The target was thioredoxin from Eubacteriales.

Target sequence: MISVITGETFENEVIKSKEPVLVDFFATWCGPCKMVGPVLEKLSDDYSGKVKFTKLDIDKAEQLAIKHNVFSVPSMLIFKNGEEVGRIVGALPPTEISKKIDELI

Starting nanobody, numbered sequentially rather than by an antibody scheme: QVQLVESGGGLVQAGGSLRLSCAASGFTVSDARNGWYRQAPGKEREFVAAITPGDGSTYYADSVKGRFTISRDNAKNTVYLQMNSLKPEDTAVYYCAVLLASSYDEGVLLYYWGQGTQVTVSS

Structure prediction before any mutation:
């Protein structure tokens, strides 16, 4: 399950989270973003209790995307203890995404 | 090759108006997300306005809502920012930017940036 977050909820849902958080910065009209969404939904089940999966629409939180240097979509930023520990850029196969998550948590 | 050329900046008195232009080449403006951003000296870059591909939904920073209007002219392949009721705090370099499909990686869209145009609002 993937939680939708906003610029208003980012601090509490991501920065203050006690578990690692993946944030999928996406746009609703972005083709590659639409392709990776179902992949992340399925992976979120595999990581239940290990990594919290969230998504953030850049059209509704543009200043936050700038603050975190998100200059491409989809960009999946991984946070641990309130700090970005890595990111996954672009629509990748599930095995590539899970491999990168495992390396960072 | 993607190019974005801003123009229309200048010096204007508070309460005045300016229209910025962003002439685009290498892509069709209606196929891309186009936006305006600004950066004042000593401050971080700030989102101003954006227009989405296709239906042209628009988004604005709270600080400019009701005063600024983003639009595009598909025949001229140009994006505009109409800035009315200007205030000294609007003083900044204004950049246009576009979010486009990458020619190098079909699985990602990337931002491309213009060089900026100075807007100075005197009190």
């Amino acid at each position: 399950m993937i939680s939708v977050i906003t610029g208003e909820t980012f601090e509490n849902e991501v920065i203050k989270s006690k578990e690692p958080v993946l944030v999928d910065f996406f746009a609703t009209w972005c083709g590659p973003c639409k392709m990776v969404g179902p992949v992340l939904e399925k992976l979120s089940d595999d990581y239940s209790g290990k990594v919290k999966f969230t998504k953030l629409d850049i059209d509704k939180a543009e200043q936050l995307a700038i603050k975190h240097n998100v200059f491409s979509v989809p960009s999946m930023l991984i946070f641990k203890n309130g700090e970005e520990v890595g990111r996954i850029v672009g629509a990748l196969p599930p095995t590539e995404i899970s491999k990168k998550i495992d390396e960072l948590i | 090759q993607v190019q974005l050329v801003e123009s229309g900046g200048g010096l204007v008195q508070a309460g005045g108006s300016l229209r910025l232009s962003c002439a685009a080449s290498g892509f069709t403006v209606s196929d891309a997300r186009n936006g305006w951003y600004r950066q004042a000296p000593g401050k971080e870059r700030e989102f101003v306005a954006a227009i989405t591909p296709g239906d042209g939904s628009t988004y604005y920073a709270d600080s400019v809502k009701g005063r600024f209007t983003i639009s595009r002219d598909n025949a001229k392949n140009t994006v505009y920012l109409q800035m009315n009721s200007l205030k000294p705090e609007d003083t900044a370099v204004y950049y246009c930017a576009v979010l486009l499909a990458s020619s190098y990686d079909e699985g990602v869209l990337l931002y491309y940036w213009g060089q900026g145009t100075q807007v100075t609002v005197s009190s």

All structures and outcomes below were computational predictions, and none was confirmed by experiment.

Y59Q/L99I/G107K in the starting nanobody had a neutral predicted influence on binding. Q59 in CDR2 only grazed target D59, where the tyrosine had rested, and I99 in CDR3 kept target W29 but lost V73. Binder T52 also slipped off W29. K107 retained the backbone hydrogen bond to target A91 and added packing there. Small losses and a small gain may have cancelled, and the starting sequence remained the current lead.

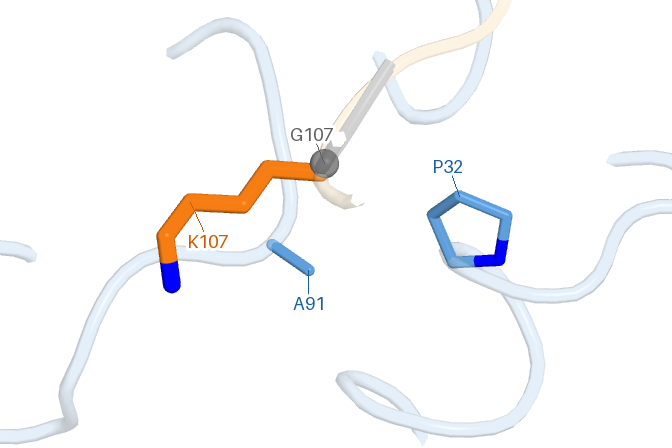
G107K beside target P32 and A91, with the old side chain gray, the new one orange and target residues blue. Dashes in these pictures mark polar contacts in a single prediction; the text follows the consensus of the predictions, so the two can differ.

The L99M/V108E/L109A replacements severely compromised predicted affinity. Within CDR3, M99 reached additional target residues, I58 and S72, while E108 traded target G90 for a hydrogen bond and packing with S72. A109 kept its backbone bond to target V73 but gave up the leucine's packing against W29, C30, P32 and V73. Emptying that hydrophobic patch was a plausible cause, though it was not tested alone.

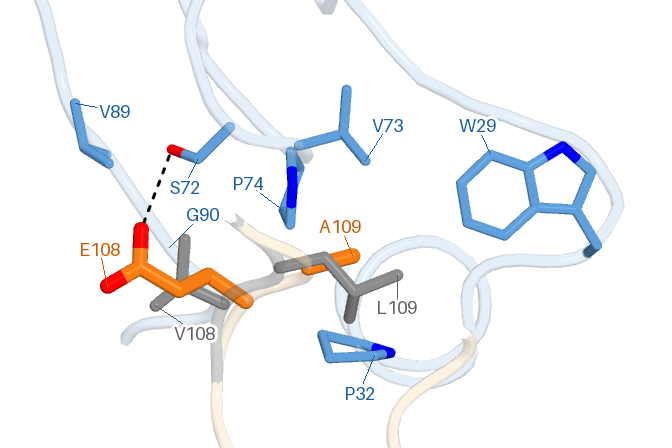
L109A and V108E among target W29, P32, S72, V73 and G90.

T52Y/G107N/Y111H was predicted to be highly detrimental relative to the current lead. Previously, binder T52 had lain against target W29, G107 had bonded to the backbone of target A91, and Y111 had held target F71 through both packing and a backbone hydrogen bond. The design could not be placed reliably, so no new contacts were available to explain the loss.

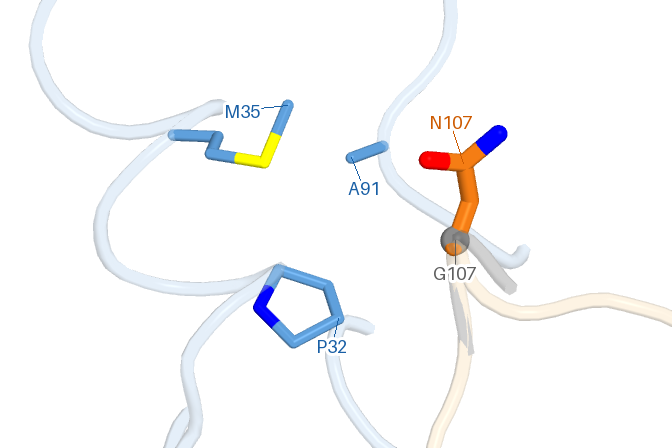
G107N near target P32, M35 and A91.

With R33F/Y59K/E106W applied, binding was expected to weaken sharply. In the current lead, R33 in CDR1 lay against target W29 and formed salt bridges with D59 and E62, which phenylalanine could not supply. Binder Y59 had also met target D59, whereas E106 only brushed target P32. The new binding geometry was uncertain, leaving lost charge pairing as a reasonable guess.

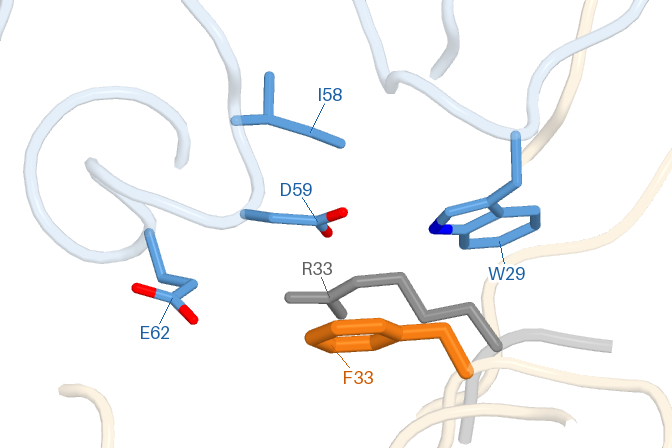
R33F with target W29, I58, D59 and E62.

The R33S/L99Y/L109D design was predicted to bind far more weakly than the current lead. No dependable arrangement emerged. All three original side chains had touched target W29, so I inferred damage around that ring: serine removed the arginine's reach and charge, and aspartate put a charge where leucine had covered a nonpolar surface.

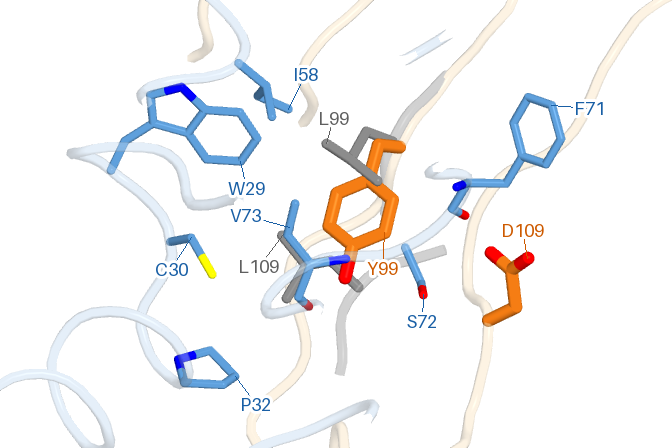
L99Y and L109D laid onto the earlier design's pose, near target W29, C30, P32 and V73.

R33Y/Y59F/L110D was expected to weaken the complex greatly. The nanobody adopted a different pose, with Y33 against target M35, V39, A91 and L92 and hydrogen-bonded to the L92 backbone. F59 moved to target P38 and V39, and D110 lost the leucine's faint contact with target F71 and S72. The new contacts apparently did not make up for the original arrangement and its salt bridges.

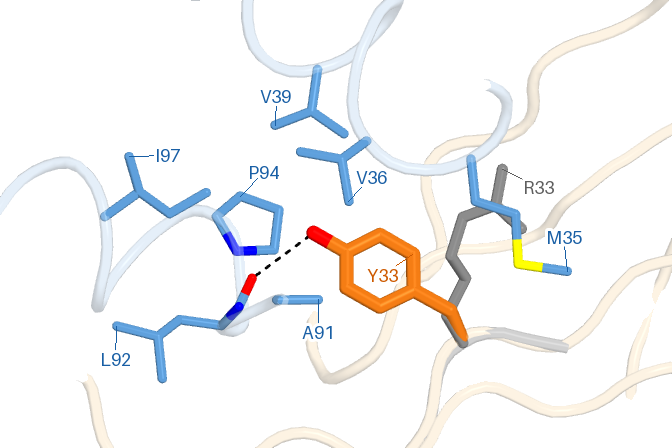
R33Y near target M35, V39, A91 and L92, with the old binder laid onto the new pose.

E106S/V108L/L109A within CDR3 disfavored predicted binding. S106 still only skimmed target P32, and L108 rested on target G90 as valine had. The clear change was at A109, which again kept the backbone bond to target V73 while losing the packing on W29, C30, P32 and V73. This suggested that backbone pairing alone could not replace a large side chain there.

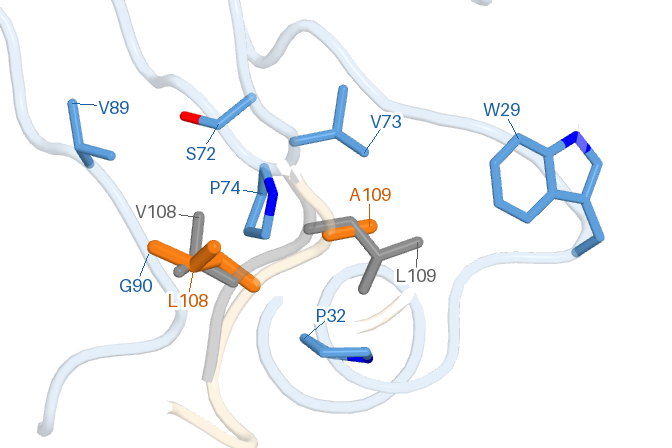
L109A and V108L beside target W29, P32, V73 and G90.

The R33M/L99F/Y111H replacements heavily compromised modelled affinity. Methionine could not reproduce the salt bridges from binder R33 to target D59 and E62. The other replacements altered side chains that had met target W29 and V73 (L99) and target F71 (Y111). Without a trustworthy structure, their contributions could not be separated.

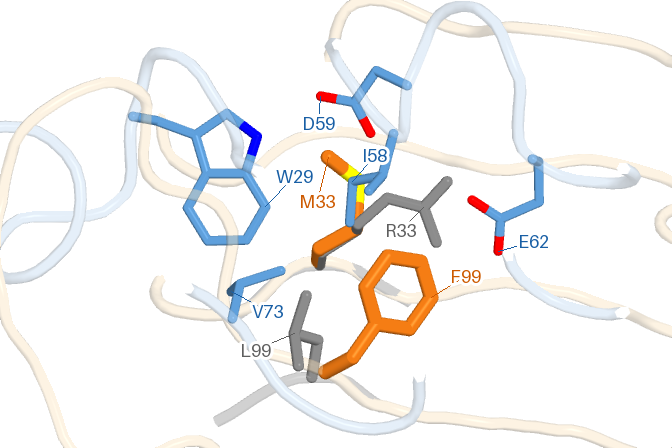
R33M and L99F laid onto the earlier design's pose, near target W29, D59, E62 and V73.

N34D/G54R/L109Y was predicted to be beneficial relative to the current lead. Binder positions 34 and 54 made no steady target contact before or after. Y109 preserved the leucine's contacts with target W29, C30, P32 and V73, including the backbone bond. Its broad ring may have covered this patch more fully, but the unchanged contacts did not establish which replacement helped. All three were carried forward in the new current lead.

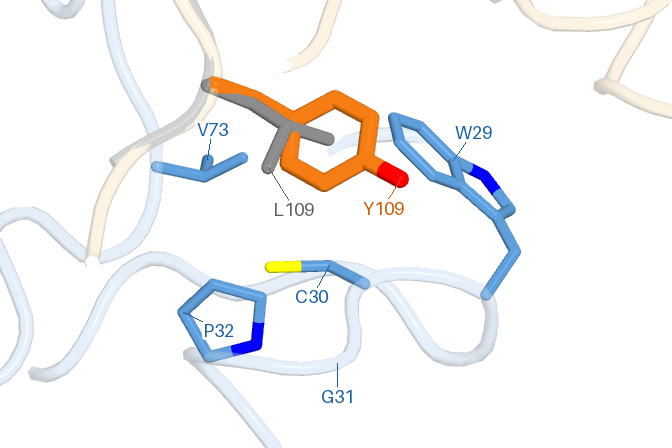
L109Y with target W29, C30, G31, P32 and V73.

With S103L/G107N/V108M applied, binding was expected to persist essentially unchanged. Binder position 103 stayed out of steady contact. N107 added packing against target G90 and A91 while keeping its backbone bond, and M108 extended from target G90 to V89. The extra contact along this edge brought no evident advantage, and the design was not kept.

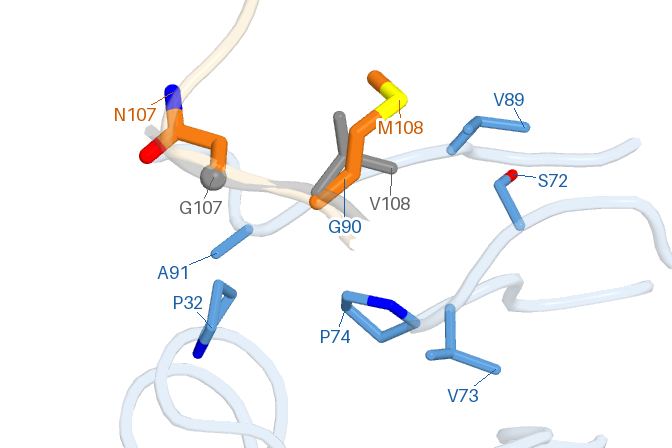
V108M and G107N near target S72, V89, G90 and A91.

The R54G/V108N/Y109V design was predicted to bind much more weakly than the current lead. Binder position 54 remained without a steady partner, and N108 exchanged packing on target G90 for a hydrogen bond to S72. V109 touched the same target residues as tyrosine. A short, branched side chain might have filled that patch poorly, although the polar replacement at 108 or the loss of R54 could also have mattered.

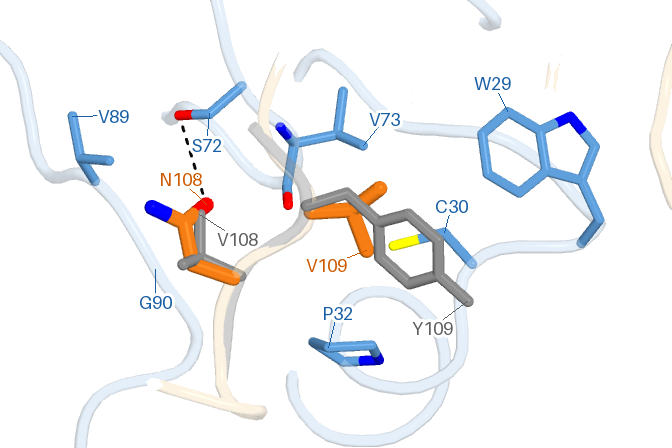
Y109V and V108N among target W29, P32, S72, V73 and G90.

E106G/G107N/Y109F was expected to leave the strength of the complex about the same. G106 remained marginal to target P32, and N107 added contact with target G90 and A91. F109 reproduced the tyrosine's contacts with target W29, C30, P32 and V73, suggesting that the hydroxyl was dispensable when the ring remained. The current lead was retained.

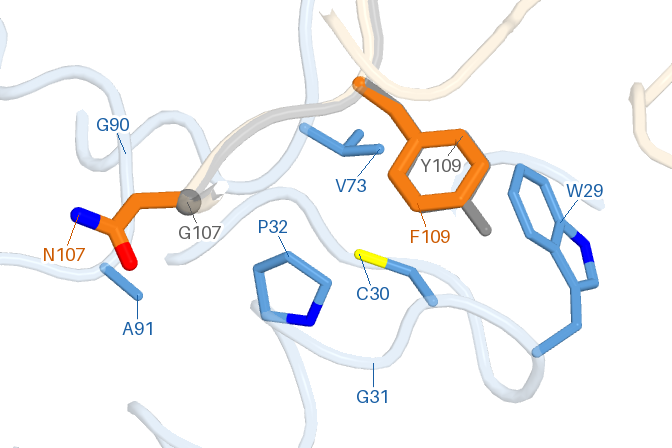
Y109F and G107N with target W29, C30, P32, V73 and A91.

R33F/T52H/Y111W, spanning all three binding loops, strongly disfavored predicted binding. It removed the arginine that paired with target D59 and E62, and put larger rings at positions that had met target W29 and F71. Lost charge pairing or crowding could have been responsible, but the placement was too uncertain to tell.

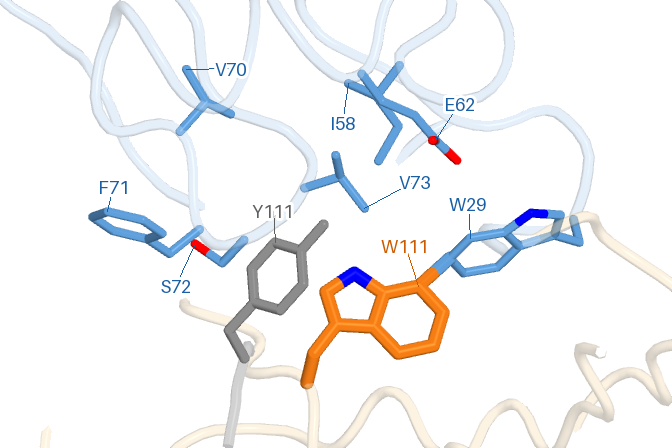
Y111W near target W29, V70, F71 and S72.

The P53G/L99I/Y109P replacements drastically compromised computed affinity. Binder P53 and L99 had both leaned on target W29, and no reliable new pose was found. L99I had appeared in a neutral design, which made the other two more suspect. Proline at 109 lacked both the aromatic ring and the backbone NH, so it may have disrupted packing and hydrogen bonding to target V73 together.

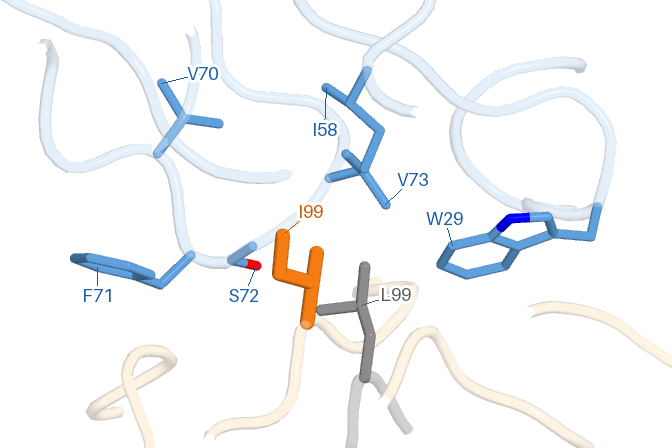
L99I beside target W29, I58 and V73.

S30Y/G107N/L110T was predicted to be beneficial compared with the current lead. Binder position 30 had no steady contact in either form, and N107 added packing on target A91. Where L110 had only grazed target F71 and S72, T110 hydrogen-bonded to the F71 backbone and to S72, and neighboring binder V108 gained contact with S72. Since G107N had also appeared in neutral designs, the small polar threonine seemed the likeliest contributor, though it was not isolated. This design became the current lead.

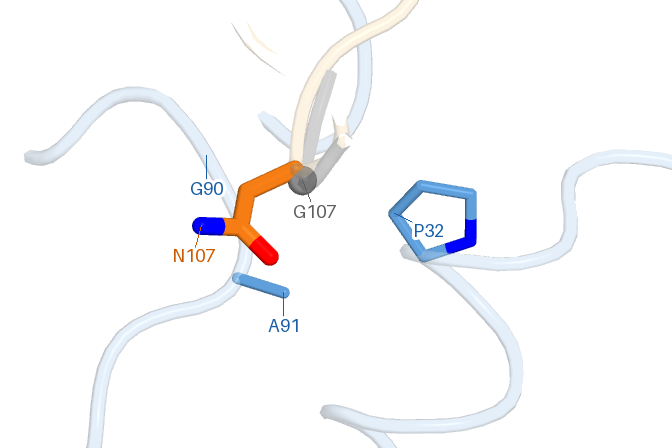
G107N beside target P32, G90 and A91.

With R54G/V108E/Y109V applied, binding was expected to weaken greatly. G54 lost a glancing contact with target W29. E108 left target G90 and hydrogen-bonded to S72, while binder T110 lost its own bond to S72, hinting at competition for that partner. V109 kept the tyrosine's partners with a smaller side chain. As with R54G/V108N/Y109V, the cost could not be assigned to one replacement.

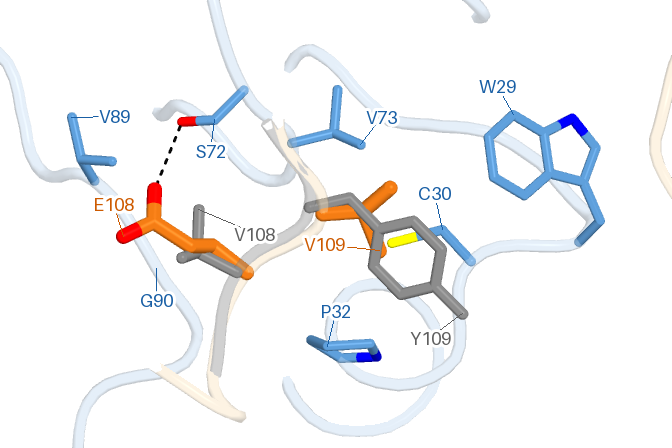
Y109V and V108E with target W29, P32, S72, V73 and G90.

The T28S/S103L/V108M design was predicted to bind on par with the current lead. Binder positions 28 and 103 had no steady partners. M108 replaced the valine's packing on target S72 and G90 with light touches on those and nearby residues, including P74 and V89. The position again seemed tolerant of a longer nonpolar side chain, but nothing was carried forward.

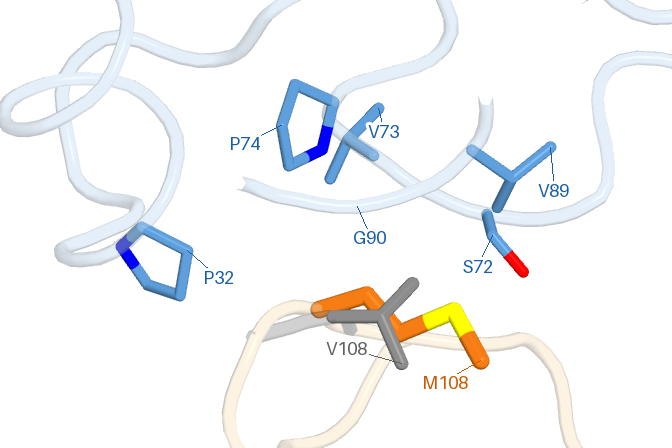
V108M among target S72, P74, V89 and G90.

R54Q/Y59K/E106L was expected to leave the complex about as stable as before. Q54 lost the faint contact with target W29, and L106 stayed peripheral to target P32. K59 only brushed target D59 and E62, forming no salt bridge despite its charge, and binder R33 lost its bridge to E62. That bridge and R54 therefore seemed dispensable in this setting, and the current lead stood.

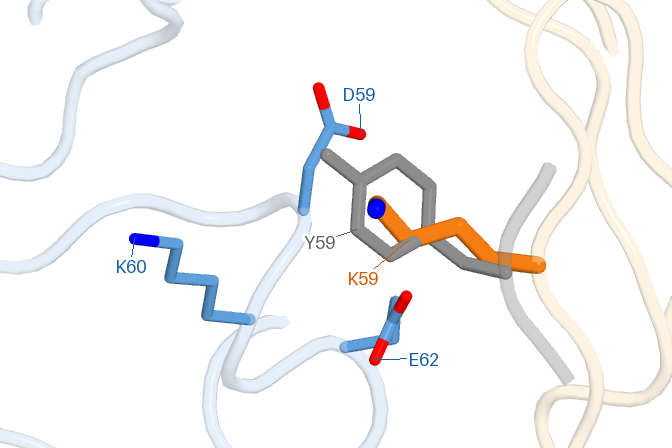
Y59K near target D59, K60 and E62.

The best design overall carried S30Y/N34D/G54R/G107N/L109Y/L110T. It had a confidently modelled interface and was predicted to bind better than the starting nanobody.

Final sequence: QVQLVESGGGLVQAGGSLRLSCAASGFTVYDARDGWYRQAPGKEREFVAAITPRDGSTYYADSVKGRFTISRDNAKNTVYLQMNSLKPEDTAVYYCAVLLASSYDENVYTYYWGQGTQVTVSS

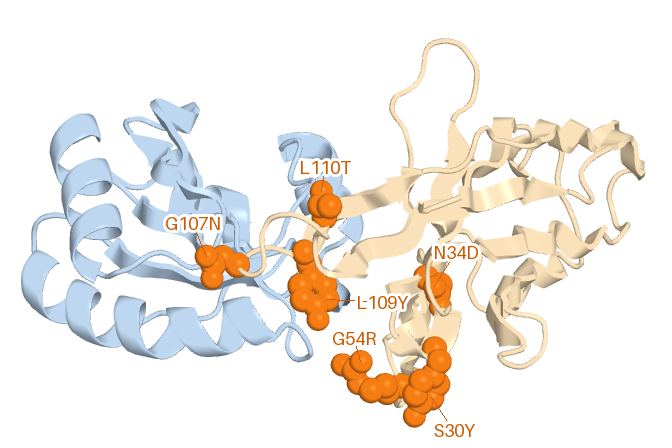
The final complex, with the target pale blue, the binder pale orange and side chains that differ from the start as orange spheres.

Taken together, the predictions favored a CDR3 whose backbone paired with target A91, V73 and F71 through binder positions 107, 109 and 111. Position 109 suited a large hydrophobic side chain over target W29, C30, P32 and V73, with tyrosine and phenylalanine faring alike. Threonine at 110 supplied hydrogen bonds to target F71 and S72, flanked by a nonpolar residue at 108 and tyrosine at 111. Binder R33 linked target W29 to the acidic D59 and E62, while binder T52, P53 and L99 also surrounded W29. Framework residues Y37, R45 and F47 met the target helix bearing E62, Q63 and I66.

The predictions disfavored every design that replaced binder R33, T52 or Y111, put alanine, valine, aspartate or proline at 109, or put glutamate or asparagine at 108. Those replacements always came with others, so their individual costs remained inferences. Binder positions 59, 103, 106 and 107 could vary in designs with little predicted change, and touching more target residues did not by itself improve predicted binding.